A binder for this site on bacterial CDP-paratose 2-epimerase faced a mixed chemical problem. Aromatic and aliphatic side chains, which favor burial, lay among acidic and basic ones, which need water or a polar partner. The surface spanned strands, helices and loops, and a nanobody had to cover the greasy parts without stranding the charges.

Target sequence: MKNTDLLEKEIWLPAAREDVFKFFKDAENLQAITPPWLDFRIVTPLPIEMQQGTFIDYELKLYGLRIDWKTEITVWEPPFRFVDTQIEGPYRLWAHTHTFEEHNGGTWMQDRVEYLTPGGILSPFIDRLFVKPRLERIFEYRRVQVLKQFRASPENVSG

Starting nanobody: QVQLVETGGGLVQPGGSLKLSCAASGSTISKYQMGWYRQAPGKQRELVATMFRDGSTYSEDSVKGRFTISRDNAKNTVYLQMNSLKPEDTAVYYCNAARFGSGGSDYWGQGTQVTVSS

All structures and binding effects described here were computed, not measured. Residues are numbered sequentially along each chain, without antibody numbering conventions. Substituted positions always belong to the binder, and each variant was compared with its parent, the best design up to that point.

## Variant 1: position 96

Against the parent, N to G at position 96 in CDR3 was predicted to lose heavily on binding. N96 had rested against target W12, and the variant had no reliable docked arrangement. Removing the side chain probably left the indole less covered and the loop more flexible.

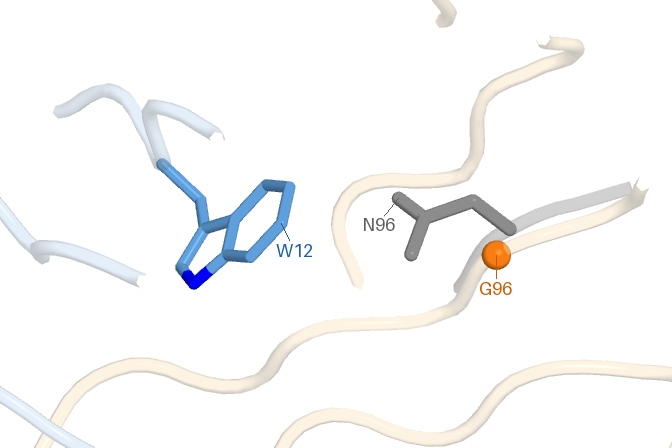
N to G at position 96 beside target W12, with the old side chain gray, the new orange and target residues blue. Only one of the repeated predictions is pictured each time, with dashes for its possible hydrogen bonds; some don't hold up in repeat predictions, and the text doesn't count them.

## Variant 2: position 53

The predicted affinity conferred by R to Q at position 53 in CDR2 fell far below the parent's. R53 had formed a salt bridge with target E10, which neutral glutamine cannot reproduce. That loss may have mattered in this parent, but the variant's placement was too uncertain to tell.

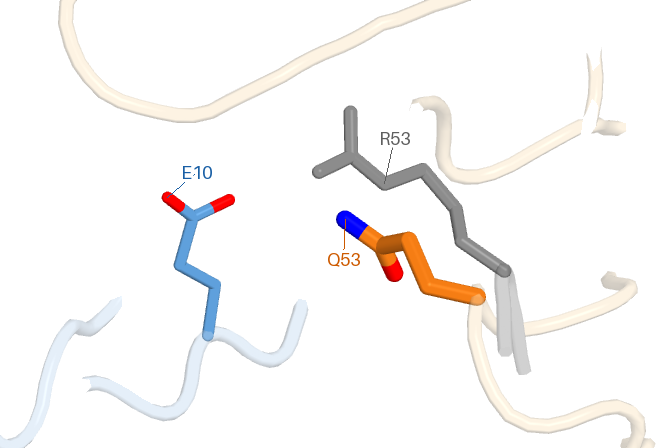
R to Q at position 53, near target E10.

## Variant 3: positions 53, 54 and 96

Introduced together, R to H at position 53, D to Y at position 54 and N to D at position 96 were a major predicted setback. No dependable complex emerged. The substitutions replaced CDR2's salt-bridge partners for target E10 and R143 and charged a neighbor of target W12, so the blame could not be divided.

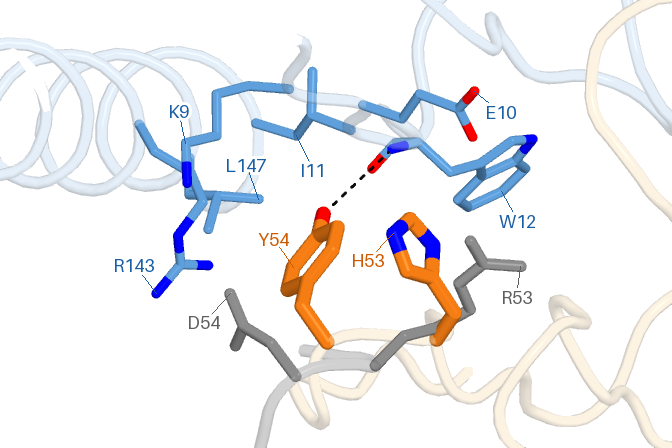
D to Y at position 54 and R to H at position 53, with target E10 and R143.

## Variant 4: position 106

The consequence of D to N at position 106 in CDR3 was stronger predicted binding. N106 kept the contact with target W12 and added hydrogen bonds to the backbone of target H103 and N104. An amide can donate hydrogen bonds where a carboxylate cannot, which plausibly explained the gain. This variant became the parent.

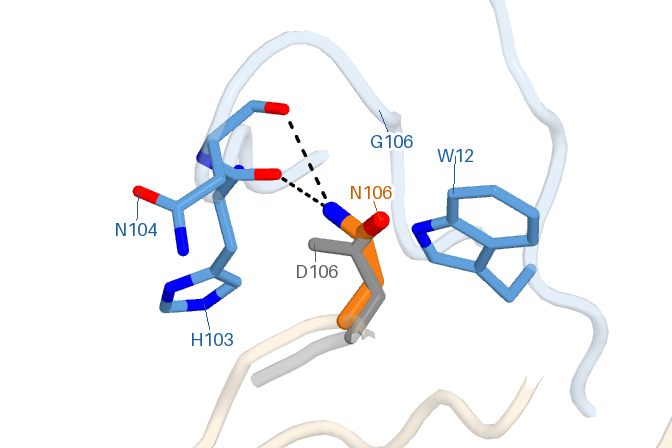
D to N at position 106, with target W12, H103 and N104.

## Variant 5: position 58

Y to Q at position 58 in CDR2 was a large loss for predicted binding. The tyrosine had lain across target V144, L147 and K148, while glutamine reached only V144. A broad ring apparently covered this helical face better than a slim polar chain.

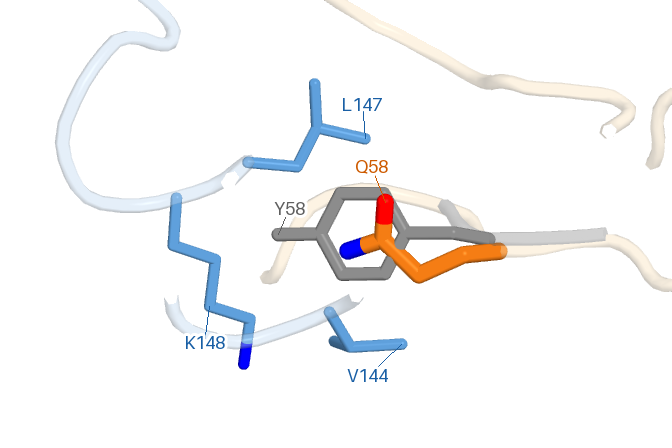
Y to Q at position 58, with target V144, L147 and K148.

## Variant 6: position 50

Against the parent, T to R at position 50 in CDR2 was expected to bind far less well. T50 had touched target L147, and the variant could not be placed with confidence. A long, charged side chain probably fitted poorly beside that leucine.

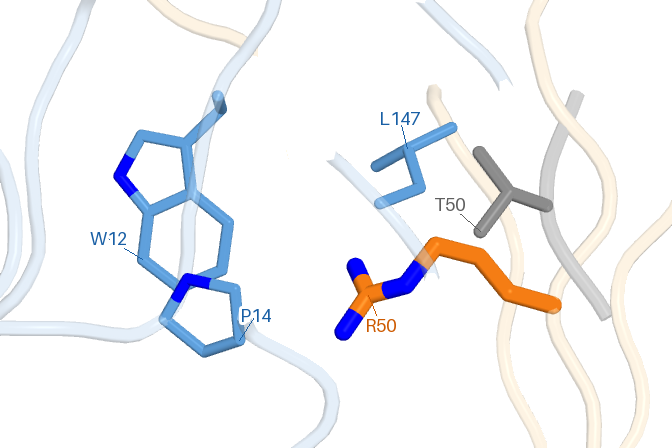
T to R at position 50, with target W12, P14 and L147.

## Variant 7: positions 33, 99 and 106

The modelled affinity conferred by Q to A at position 33, R to P at position 99 and N to D at position 106 trailed the parent's badly. Docking was unresolved. Q33 in CDR1 and N106 had both hydrogen-bonded to target backbone, whereas R99 in CDR3 had only grazed target W108. Losing those bonds or constraining the loop with proline could each have contributed.

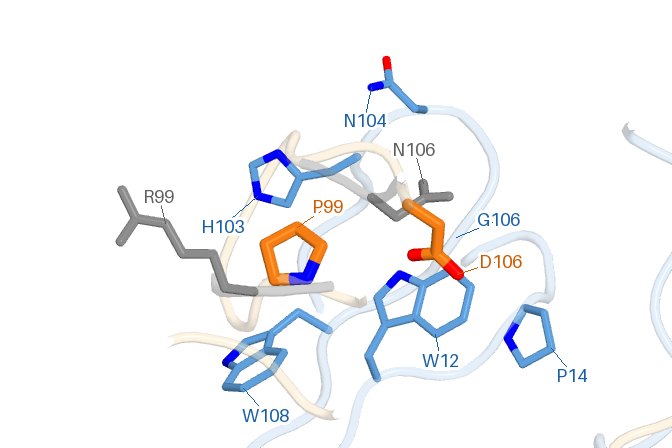
N to D at position 106 and R to P at position 99, laid onto the parent's pose near target H103, N104 and W108.

## Variant 8: position 52

Introduced into this binder, F to W at position 52 in CDR2 was a severe setback for predicted binding. Both rings contacted target I11, R143 and L147, so the contacts did not explain the result. The larger indole may have fitted less comfortably between strand and helix.

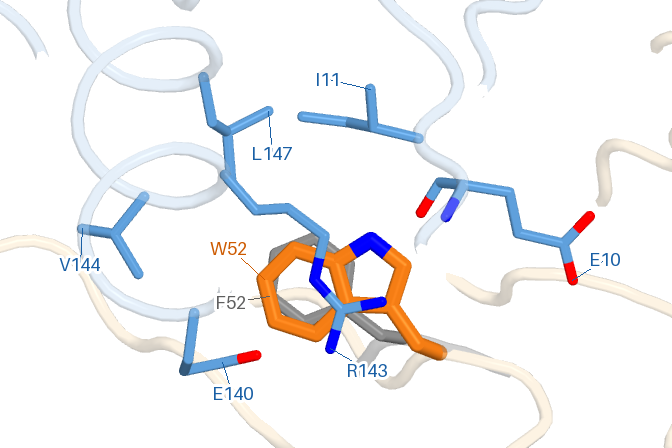
F to W at position 52, with target I11, R143 and L147.

## Variant 9: positions 53, 96 and 98

Together, R to N at position 53, N to F at position 96 and A to F at position 98 strengthened predicted binding. In CDR3, F96 kept the contact with target W12, and F98 extended alanine's reach from W12 to target H103 and W108. N53 traded the salt bridge for hydrogen bonds to target E10 and R143. Wider aromatic packing was an attractive explanation, although this variant isolated no substitution. All three were carried forward.

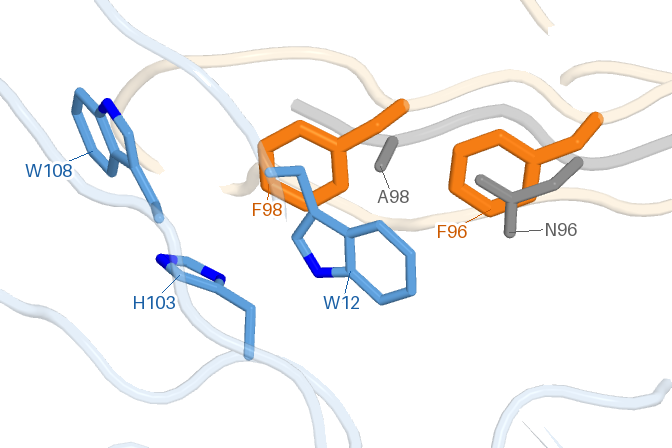
A to F at position 98 and N to F at position 96, with target W12, H103 and W108.

## Variant 10: position 33

Q to L at position 33 in CDR1 was a large predicted loss for binding. Glutamine had packed against target W12 and hydrogen-bonded to its backbone, a bond that leucine's side chain cannot make. The binder shifted to another pose, with L33 against target F130, suggesting that Q33 helped fix its orientation.

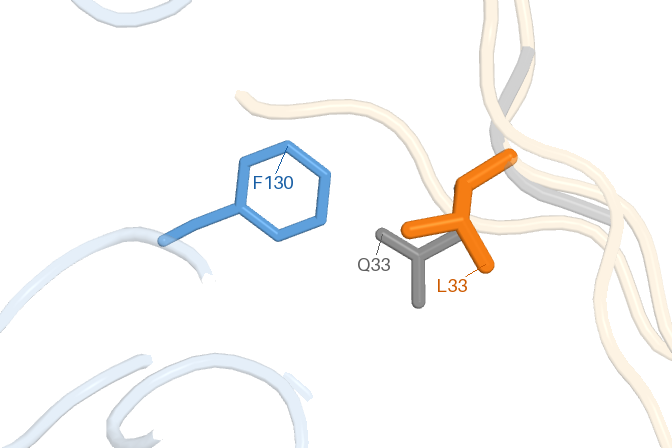
Q to L at position 33 beside target F130, with the old binder laid onto the new pose.

## Variant 11: position 98

Against the parent, F to R at position 98 was predicted to lose by a wide margin. Phenylalanine had sat among target W12, H103 and W108, and the arginine variant found no convincing pose. A flexible, strongly hydrated cation was probably a poor replacement within this ring cluster.

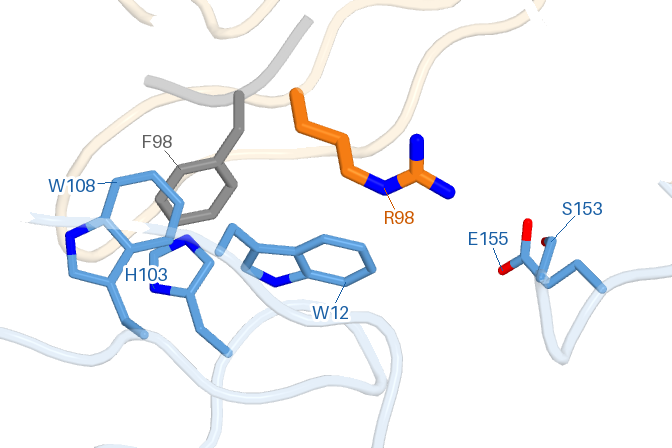
F to R at position 98, with target W12, H103 and W108.

## Variant 12: position 100

The predicted affinity conferred by F to H at position 100 in CDR3 exceeded the parent's. F100 had contacted target E10, I11 and W108. H100 kept W108, lay against target E101 and H103, and hydrogen-bonded to E101. A polar ring seemed to suit this acidic edge, even though binder N53 lost its hydrogen bond to target E10. This variant became the parent.

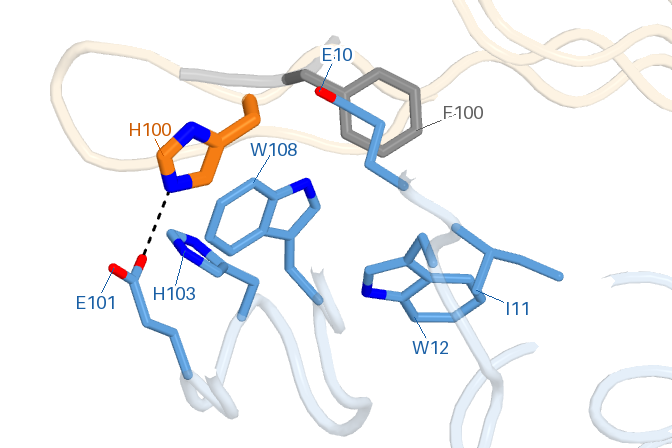
F to H at position 100, with target E10, E101, H103 and W108.

## Variant 13: positions 52, 58 and 103

Introduced together, F to G at position 52, Y to D at position 58 and G to I at position 103 were a major predicted setback. No trustworthy arrangement remained. Both CDR2 rings covering target L147 were gone, a plausible cause, but an effect at CDR3 position 103, which had made no steady contact, could not be excluded.

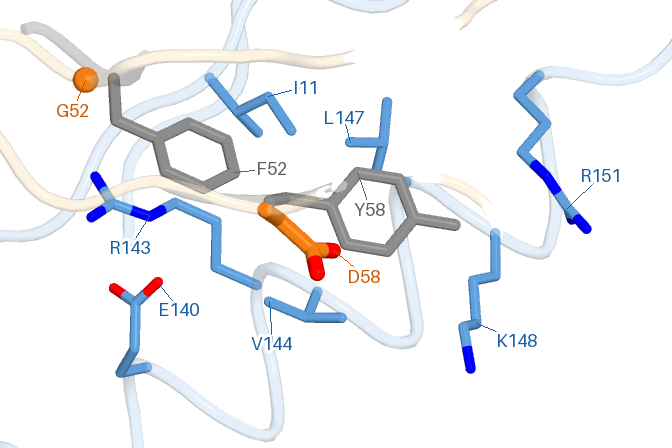
F to G at position 52 and Y to D at position 58, laid onto the parent's pose near target I11, V144 and L147.

## Variant 14: position 100

The consequence of H to N at position 100 was much weaker predicted binding. Asparagine still touched target W108 but lost the packing on target E101 and H103 and the hydrogen bond to E101. Polarity alone was apparently insufficient without the ring's reach.

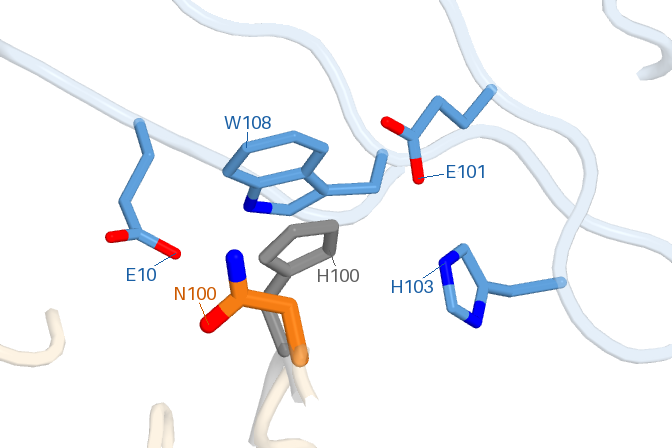
H to N at position 100, with target E101, H103 and W108.

## Variant 15: position 98

F to G at position 98 was a large loss for computed binding. Contacts with target W12 and H103 vanished, leaving a marginal touch on target W108, and binder H100 also lost contact with H103. The phenyl ring seemed both to fill the cluster and to support neighboring contacts.

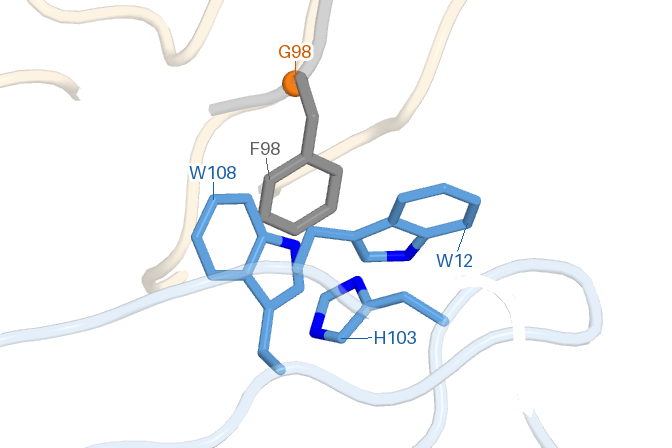
F to G at position 98, with target W12, H103 and W108.

## Variant 16: positions 50, 54 and 106

Against the parent, T to L at position 50, D to W at position 54 and N to G at position 106 were together expected to lose heavily. The binder's placement became uncertain. T50 had only brushed target L147, D54 had formed salt bridges with target K9 and R143, and N106 had rested on target N104. The lost charge pairs were one unproven explanation.

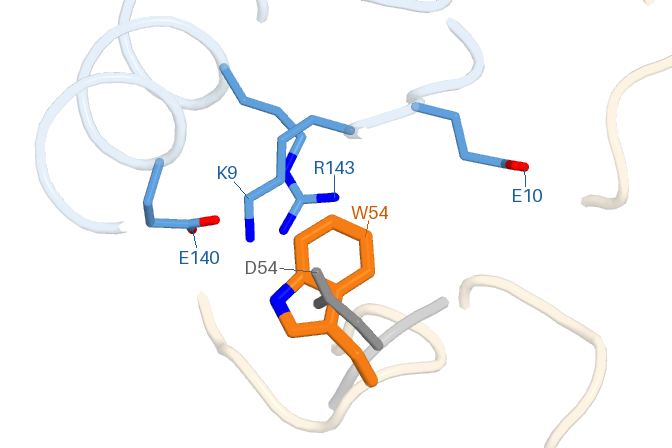
D to W at position 54, laid onto the parent's pose near target K9, E140 and R143.

## Variant 17: position 96

The predicted affinity conferred by F to Q at position 96 trailed the parent's. Both residues contacted target W12, and hydrogen bonds gained elsewhere, including binder N53 to target E10, did not compensate. A phenyl ring probably complemented the indole better than an amide did.

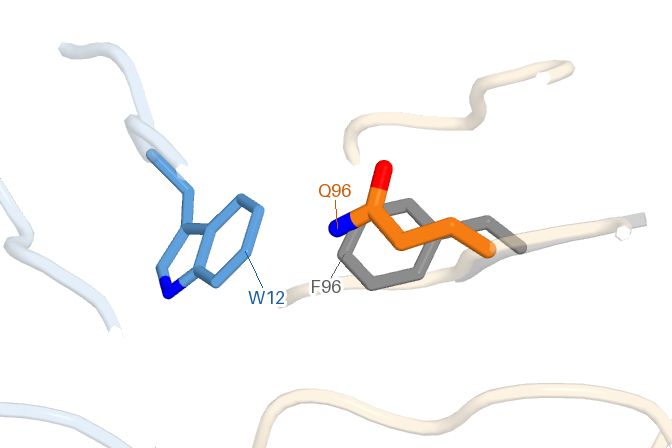
F to Q at position 96, beside target W12.

## Variant 18: positions 52, 53 and 106

Introduced together, F to A at position 52, N to T at position 53 and N to E at position 106 were a severe predicted setback. No credible complex formed. The substitutions removed the ring contacting target I11, R143 and L147, altered a neighbor of target E10 and placed an acid where N106 had met target N104. Their individual effects were inseparable.

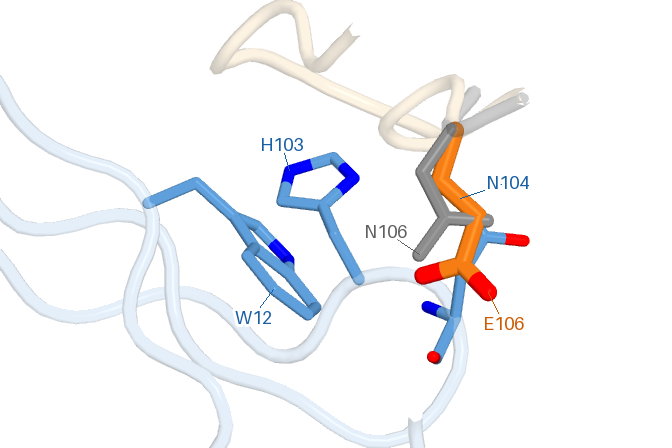
N to E at position 106, laid onto the parent's pose near target W12, H103 and N104.

## What the predictions favored

The best design was variant 12, which carried N53, F96, F98, H100 and N106. It had a confidently modelled interface and was predicted to bind far better than the starting nanobody.

Final nanobody: QVQLVETGGGLVQPGGSLKLSCAASGSTISKYQMGWYRQAPGKQRELVATMFNDGSTYSEDSVKGRFTISRDNAKNTVYLQMNSLKPEDTAVYYCFAFRHGSGGSNYWGQGTQVTVSS

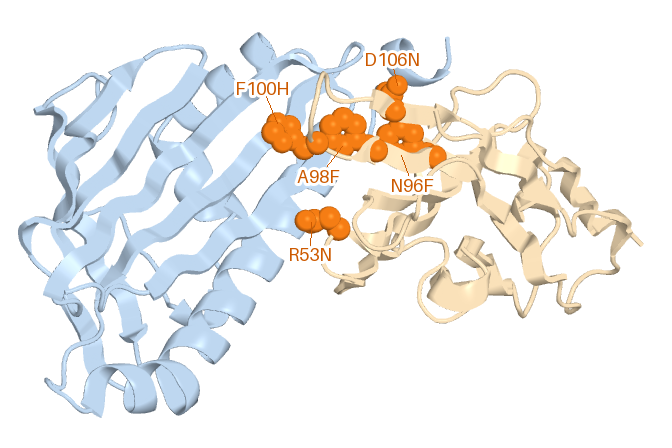
The whole final complex, with the target pale blue, the binder pale orange and side chains differing from the start as orange spheres.

On the target's strands, the predictions favored binder F96 and F98 against the ring cluster around W12, binder Q33 bonding to the W12 backbone, and a polar ring, binder H100, beside target E101. At position 106, an amide was preferred to an acid.

On the target's helix, they favored binder F52 and Y58 over L147 and its neighbors. Salt bridges remained from binder D54 to target K9 and R143, and from framework E60 to target R151, although neither residue was tested alone.

The predictions disfavored glycine at positions 96 and 98, arginine at 50 and 98, leucine at 33, tryptophan at 52, and amides replacing the rings at 58, 96 and 100. Overall, they pointed to well-sized rings on the target's nonpolar patches, with hydrogen-bonding groups at the edges.